# Shaping a nanobody against ribosomal protein bS20

How does a binder hold on to helices crowded with lysine and arginine? These long, flexible side chains are comfortable in water, so covering them has a cost, yet the site's hydrophobic residues lie right among them. That is the problem posed by small ribosomal subunit protein bS20. All the structures and binding effects here come from computation, not measurement.

Target sequence: MANTKSALKRVQISERNRLRNKAYKSAVRTLIKKCLVAVSAYGANPSPEGLESAQQALSEAYSKIDKAVKRNVLHRNNGARKKAGLAKALQKVSQAS

Starting nanobody (VHH): QVQLQESGGGLVQPGGSLRLSCAASGFTISDSTMSWVRQAPGEGREWVSGIMGRFGITDYADSVKGRFTIARDNVKNTLYLLMDSLKSDDTAVYYCAKDDLTFFDDDLDGFDSWGQGTQVTVSS

Computed backbone of the complex, before any changes:
């Protein structure tokens, strides 16, 4: 009885972790895309409002990436690479003007 | 209808150089993040390098940094990997890979299209 209930609970925990990891990865990808869209829009039409919007999107992506790394959904090096790429994208459109 | 076709592999001596090509069709290469991924015999896949969409931001795995250069020709819709100072450890099948999310993903799960690969063999 206890072994059967414990085995069922382990299966339920494993499936919940799989779905949580998928949700974290999907959210990270969505926020990265949102950030790159905002960065591209700022680069095409520089303005203080556009820069603020791009910086806010960057902050949202950083936060989710950091949470995914903390939850071991992403490796630390993967998270750092994603954050560095976003920062470089914003830097590139700011310097090209 | 996305197609990726690698070429330019071959046998080369240690210290030698090669240029790999990946001809792309069915999409505009500069709208995607493009990567090179390699797989040595009996090993898992290893991300090598990537170039991010319109921004052209590049990055490299530590194992190839300073020796390999990723590049693209948007007119020919072609991705390149320029490999210098080749070592026996670089022996692998090299794949071109595409990610519609316009960002690096060395987790490999994000790639939605793969080429068939081109063999690079470094031996004396």
């Amino acid at each position: 009885m206890a072994n059967t209930k414990s085995a069922l609970k382990r299966v339920q925990i494993s499936e919940r972790n799989r779905l949580r990891n998928k949700a974290y990865k999907s959210a990270v990808r969505t926020l990265i895309k949102k950030c790159l869209v905002a960065v591209s829009a700022y680069g095409a039409n520089p303005s203080p409002e556009g820069l603020e919007s791009a910086q806010q999107a960057l902050s949202e992506a950083y936060s989710k990436i950091d949470k995914a790394v903390k939850r071991n959904v992403l490796h630390r090096n993967n998270g750092a690479r994603k954050k560095a790429g976003l920062a470089k994208a914003l830097q590139k459109v700011s310097q090209a003007s | 209808q996305v197609q990726l076709q690698e070429s330019g592999g071959g046998l080369v001596q240690p210290g030698g150089s090669l240029r790999l090509s990946c001809a792309a069709s069915g999409f505009t290469i500069s709208d995607s993040t493009m990567s090179w991924v390699r797989q040595a015999p009996g090993e898992g896949r290893e991300w090598v390098s990537g170039i991010m969409g319109r921004f052209g931001i590049t990055d490299y795995a530590d194992s190839v940094k300073g020796r390999f250069t990723i590049a693209r020709d948007n007119v020919k819709n072609t991705l390149y990997l320029l490999m210098d100072s080749l070592k026996s450890d670089d022996t692998a099948v090299y794949y071109c890979a595409k990610d519609d999310l316009t960002f690096f993903d060395d987790d490999l799960d994000g790639f939605d299209s793969w080429g068939q690969g081109t063999q690079v063999t470094v031996s004396s």

Numbering runs sequentially along each chain, not by an antibody scheme. Every change is in the binder, and each mutant is built on and compared with the template, the best design so far.

## Asp107→Pro

After Asp107→Pro, is the nanobody predicted to bind more or less avidly? Far less avidly, it seems.

In CDR3, Asp107 forms a salt bridge with target Lys25. Proline removes the charge and restricts the backbone. Either could matter, but the mutant cannot be placed reliably on the target. The starting design remains the template.

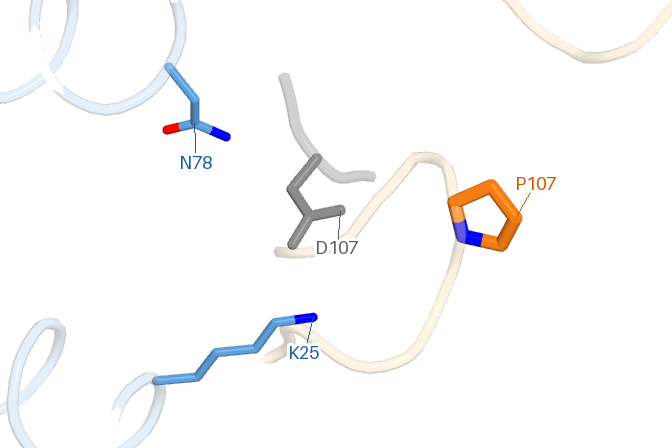
Asp107→Pro laid onto the template's pose, with the old side chain gray, the new one orange and target Lys25 and Asn78 blue. Only one of the repeated predictions is pictured each time, with dashes for its possible hydrogen bonds; some don't hold up in repeat predictions, and the text doesn't count them.

## Ser32→Tyr + Met52→Ile + Phe103→Tyr

True or false: Ser32→Tyr + Met52→Ile + Phe103→Tyr strengthens predicted binding. True, and this mutant becomes the template.

In CDR3, Tyr103 keeps phenylalanine's contacts with target Lys82 and Gly85 and adds Ile32 and Arg81. In CDR2, Ile52 only grazes target Leu36, which methionine rested against. Position 32 in CDR1 makes no lasting contact either way. Tyr103's wider reach is a plausible cause, but the three changes cannot be separated.

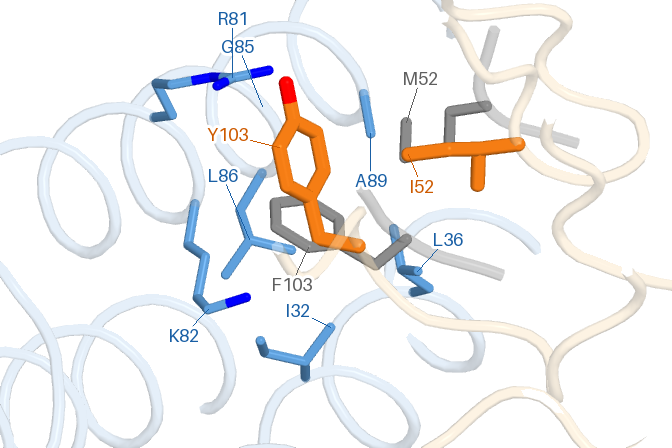
Phe103→Tyr and Met52→Ile, with target residues including Ile32, Leu36, Arg81, Lys82 and Gly85.

## Phe55→Trp + Tyr103→Trp + Asp105→His

Where does Phe55→Trp + Tyr103→Trp + Asp105→His land relative to the template? Below it in predicted binding.

In CDR2, Trp55 keeps most of phenylalanine's contacts but loses target Ala89. Trp103 gives up target Ile32 and Arg81, while His105 in CDR3, like the aspartate, only brushes the surface. Binder Ile57 gains contact with target Lys92, but binder Asp107 loses its salt bridge. The larger rings may fit less well, though no single change can be blamed.

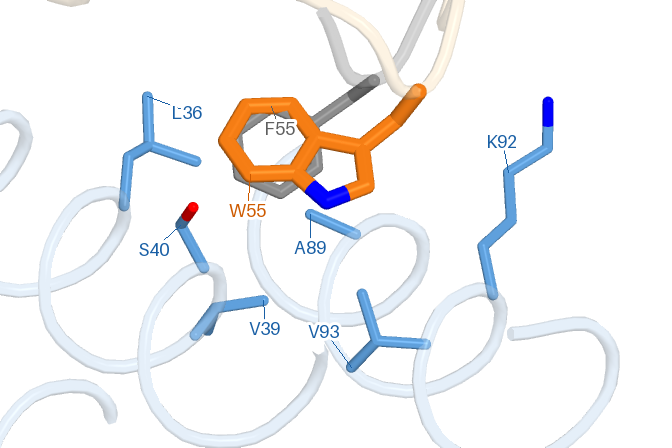
Phe55→Trp, with target Leu36, Val39, Ser40, Ala89, Lys92 and Val93.

## Asp99→Asn

In the computational model, does Asp99→Asn tighten or loosen the complex? It loosens it.

This CDR3 residue trades a salt bridge with target Arg29 for a hydrogen bond. Asparagine is nearly the same shape as aspartate but neutral, so the charge itself appears to matter.

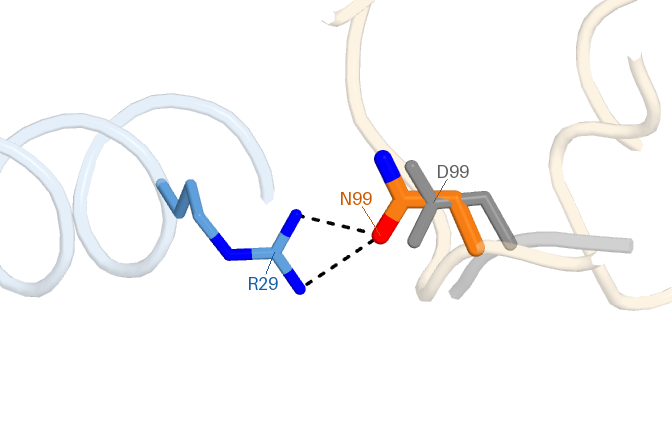
Asp99→Asn, with target Arg29.

## Ile57→Trp + Thr102→Gln + Asp105→Gln

Is Ile57→Trp + Thr102→Gln + Asp105→Gln expected to increase affinity? No; a large decrease is expected.

In the template, CDR2's Ile57 rests on target Lys88 and Ala89, CDR3's Thr102 leans on target Arg29, and Asp105 skims target Asn78 and Lys82. All three replacements are larger and one removes a charge. Crowding is possible, but with no dependable bound structure the cause stays open.

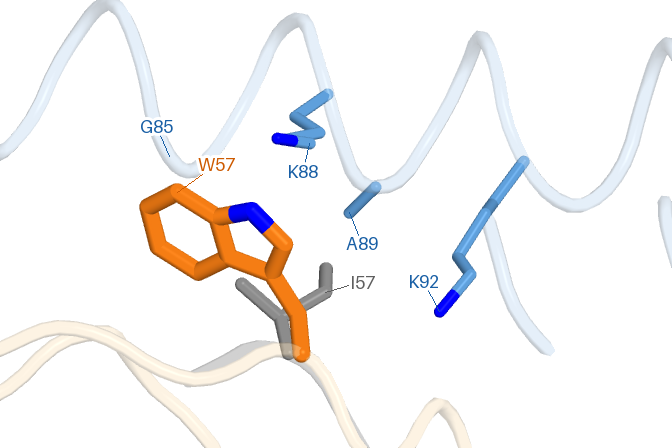
Ile57→Trp, with target Gly85, Lys88, Ala89 and Lys92.

## Leu101→Gly

Is the modelled interaction likely to be reinforced by Leu101→Gly? No, likely undermined.

Leu101 in CDR3 lies against target Leu36, whereas glycine manages only a glancing contact with target Lys33. Two leucines shield each other from water, and losing that pairing probably explains the drop, perhaps along with a floppier loop.

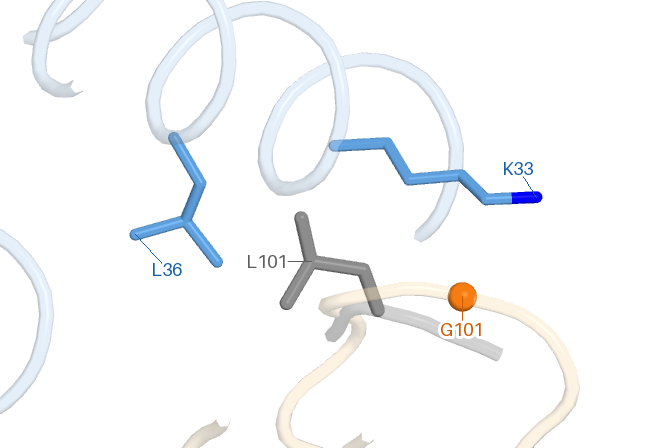
Leu101→Gly, with target Lys33 and Leu36.

## Thr102→Glu

After Thr102→Glu, is binding predicted to be more or less avid? Much less avid.

Thr102 touches target Arg29, so an acid might seem a natural partner, yet no convincing complex emerges. Perhaps the spot needs threonine's short, branched shape, or another acid sits badly near binder Asp99, which already pairs with that arginine. A nearby opposite charge does not guarantee a gain.

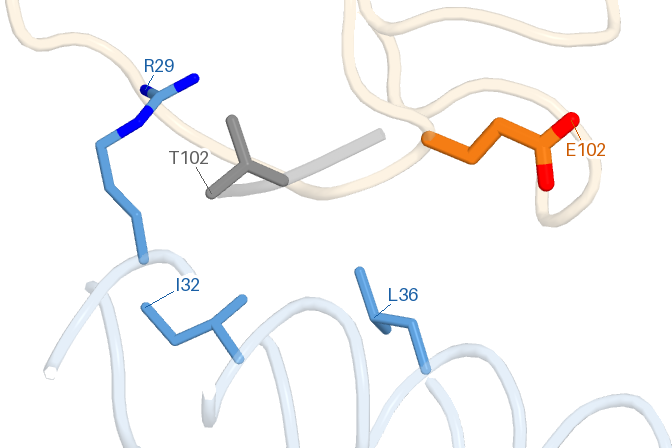
Thr102→Glu laid onto the template's pose, with target Arg29, Ile32 and Leu36.

## Tyr103→Arg

True or false: Tyr103→Arg strengthens binding. False; predicted binding gets far weaker.

Tyrosine's ring lies against target Ile32, Arg81, Lys82 and Gly85. Arginine would bring a positive charge beside two others while removing the ring. Repulsion and lost packing are reasonable inferences, although the mutant's placement is too uncertain to show either.

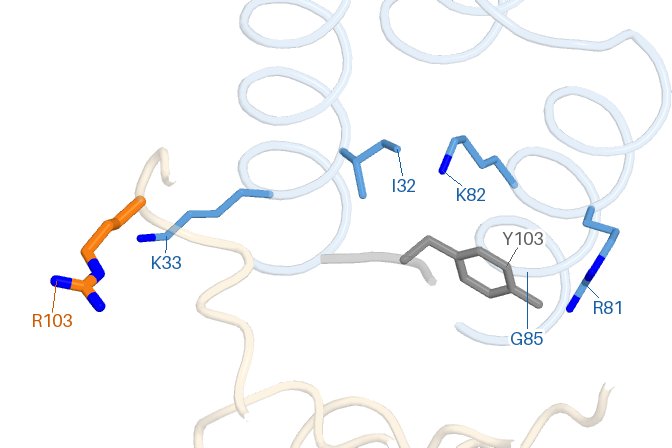
Tyr103→Arg laid onto the template's pose, with target Ile32, Lys33, Arg81, Lys82 and Gly85.

## Gly56→Arg + Asp106→Asn + Gly110→Asp

Where does Gly56→Arg + Asp106→Asn + Gly110→Asp fall relative to the template? Far below it, by prediction.

Beforehand, CDR3's Asp106 hydrogen-bonds to target Asn78, while Gly56 in CDR2 and Gly110 in CDR3 lightly touch target Lys92 and Arg29, respectively. The changes rearrange charge and replace two glycines, which can adopt backbone shapes that other residues resist. No trustworthy pose results, so the contacts cannot identify a culprit.

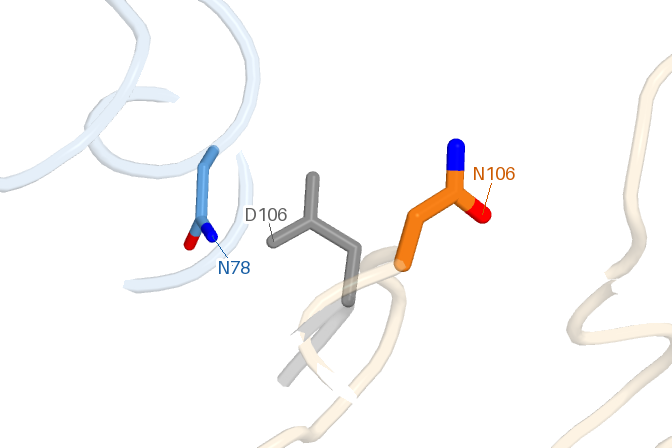
Asp106→Asn, with target Asn78.

## Asp99→Gly

Does Asp99→Gly tighten or loosen the modelled complex? It loosens the complex.

The salt bridge to target Arg29 disappears with nothing in its place. Further along the loop, Tyr103 loses target Gly85, and Phe104 loses its backbone hydrogen bond to target Lys82. As with asparagine, the missing charge is the likely problem, and here the effect seems to spread through CDR3.

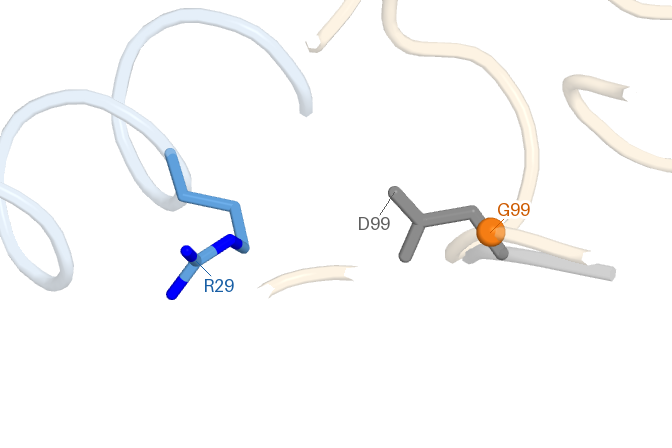
Asp99→Gly, with target Arg29.

## Asp105→Gly

Is Asp105→Gly expected to raise affinity? No; a decrease is expected.

Asp105 has only faint contact with target Asn78 and Lys82, and glycine has none that persists. However, binder Asp100 also loses its salt bridge to target Lys33, and Tyr103 slips off target Gly85. A residue with little direct contact may still help position its neighbours.

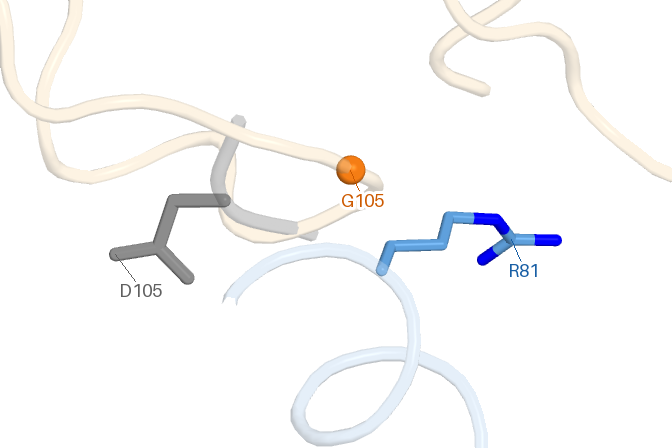
Asp105→Gly, with the old binder laid onto the new pose and target Arg81 drawn.

## Phe104→Pro

Is Phe104→Pro likely to reinforce the predicted interaction? Yes, greatly, and this mutant becomes the template.

Phe104 in CDR3 makes a backbone hydrogen bond to target Lys82, while proline has no stable contact, so the contacts do not explain the gain. One possibility is that proline's ring holds the loop near its bound shape, reducing the freedom lost on binding.

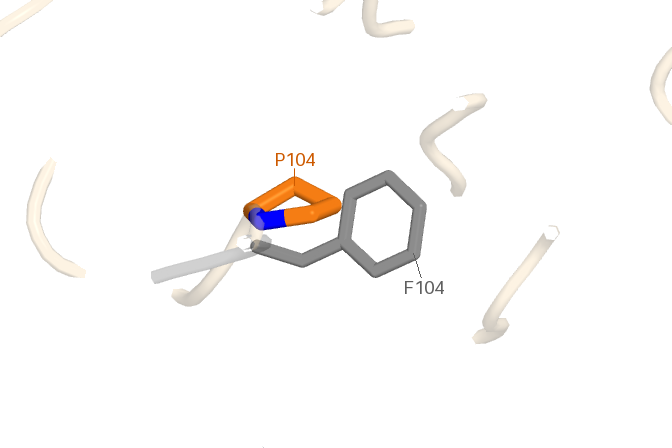
Phe104→Pro, with no target residue close enough to draw.

## Gly53→Val

After Gly53→Val, does the modelled nanobody bind more or less avidly? More avidly, it seems, and the change joins the template.

Neither residue at this CDR2 position steadily touches the target, but neighbouring Ile52 now settles against target Leu36. Branched valine may act indirectly by steadying the loop.

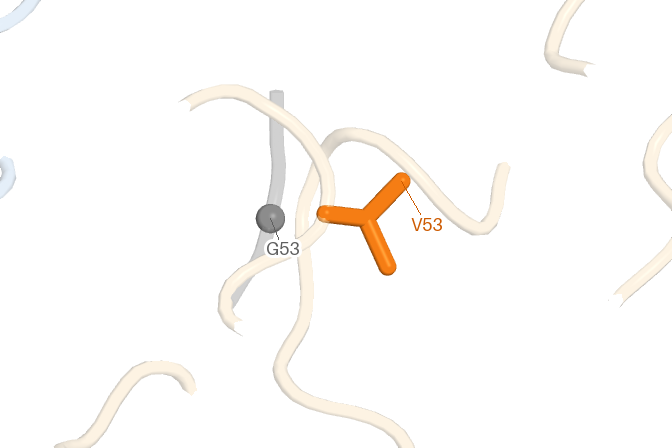
Gly53→Val, with no target residue near enough to show.

## Gly56→Tyr

True or false: Gly56→Tyr strengthens binding. False; predicted binding is essentially unchanged.

A passing contact with target Lys92 becomes a backbone hydrogen bond. Such a bond may merely replace one made with water, and the ring finds no packing partner on the target. The template keeps glycine.

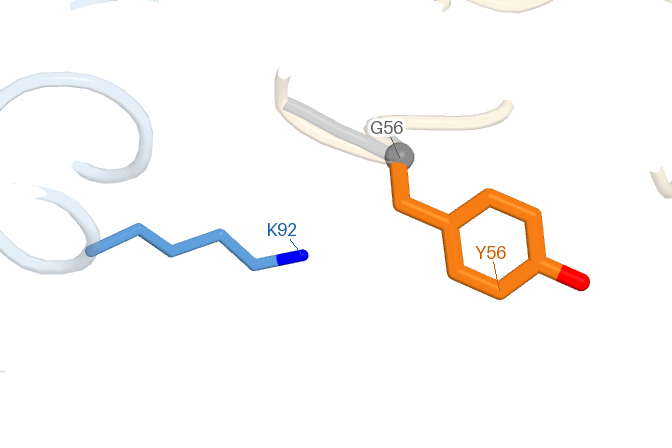
Gly56→Tyr, with target Lys92.

## Ile57→Asn

Where does Ile57→Asn land relative to the template? The prediction puts it below.

Isoleucine spreads across target Lys88, Ala89 and Lys92, and asparagine exchanges all this for a hydrogen bond to the backbone of target Gly85. Lysine is charged only at its tip, so its hydrocarbon stem probably favors a nonpolar neighbour here.

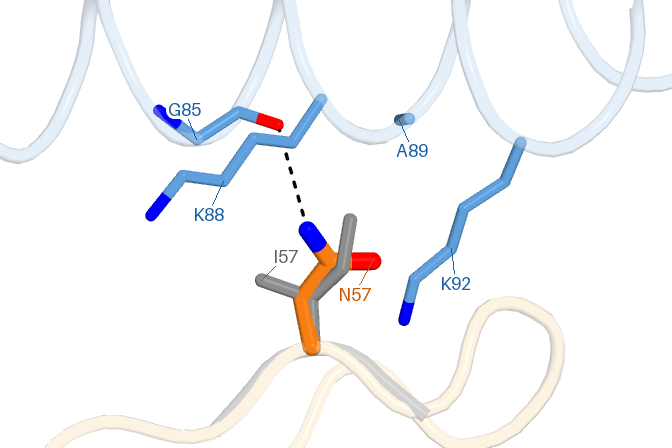
Ile57→Asn, with target Gly85, Lys88, Ala89 and Lys92.

## Arg54→Gly

Does Arg54→Gly tighten or loosen the complex? Neither; its modelled strength is about the same.

Arg54 in CDR2 hardly reaches target Ser40, and glycine makes no regular contact, so there is apparently little to lose. Removing the positive charge brings no evident benefit either, and arginine stays.

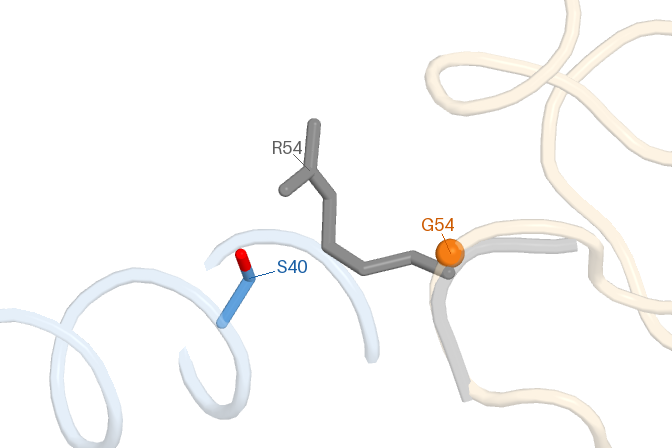
Arg54→Gly, with target Ser40.

## What this target wants

The best design carries Ser32→Tyr + Met52→Ile + Gly53→Val + Phe103→Tyr + Phe104→Pro. It is predicted to bind far better than the start, with a confidently modelled interface.

Final sequence: QVQLQESGGGLVQPGGSLRLSCAASGFTISDYTMSWVRQAPGEGREWVSGIIVRFGITDYADSVKGRFTIARDNVKNTLYLLMDSLKSDDTAVYYCAKDDLTYPDDDLDGFDSWGQGTQVTVSS

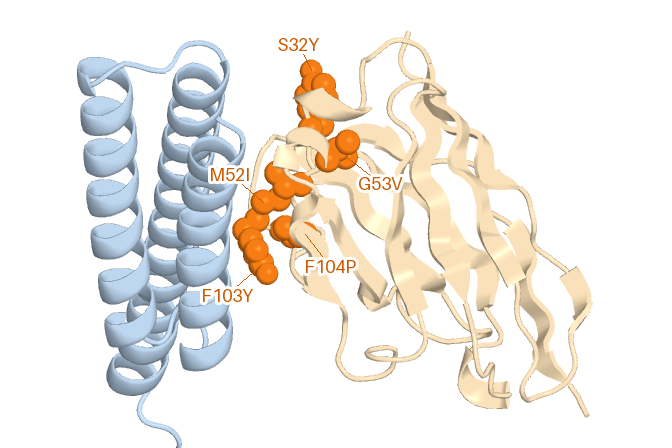
The final complex, with the target pale blue, the binder pale orange and side chains that differ from the start as orange spheres.

The predictions favor nonpolar packing framed by well-placed acids. Binder Phe55 covers target Leu36, Val39, Ser40, Ala89 and Val93 and makes a backbone hydrogen bond to Lys92. Binder Ile52 and Leu101 meet at target Leu36, while Ile57 lies across target Lys88, Ala89 and Lys92. Binder position 103 suits a neutral aromatic ring against target Arg81, Lys82 and Gly85, and position 102 a compact threonine against target Arg29.

Binder Asp59, Asp99, Asp100 and Asp105 pair with target Arg81, Arg29, Lys33 and Lys82, respectively. Behind these contacts, binder Val53 and Pro104 are favored, possibly for shaping the loops.

The predictions argue against neutralizing Asp99, cutting Leu101 or Asp105 back to glycine, making Ile57 polar, or placing glutamate at 102, arginine at 103 or proline at 107. Neither negative charge nor stiffness is favored everywhere, and each has to suit its position.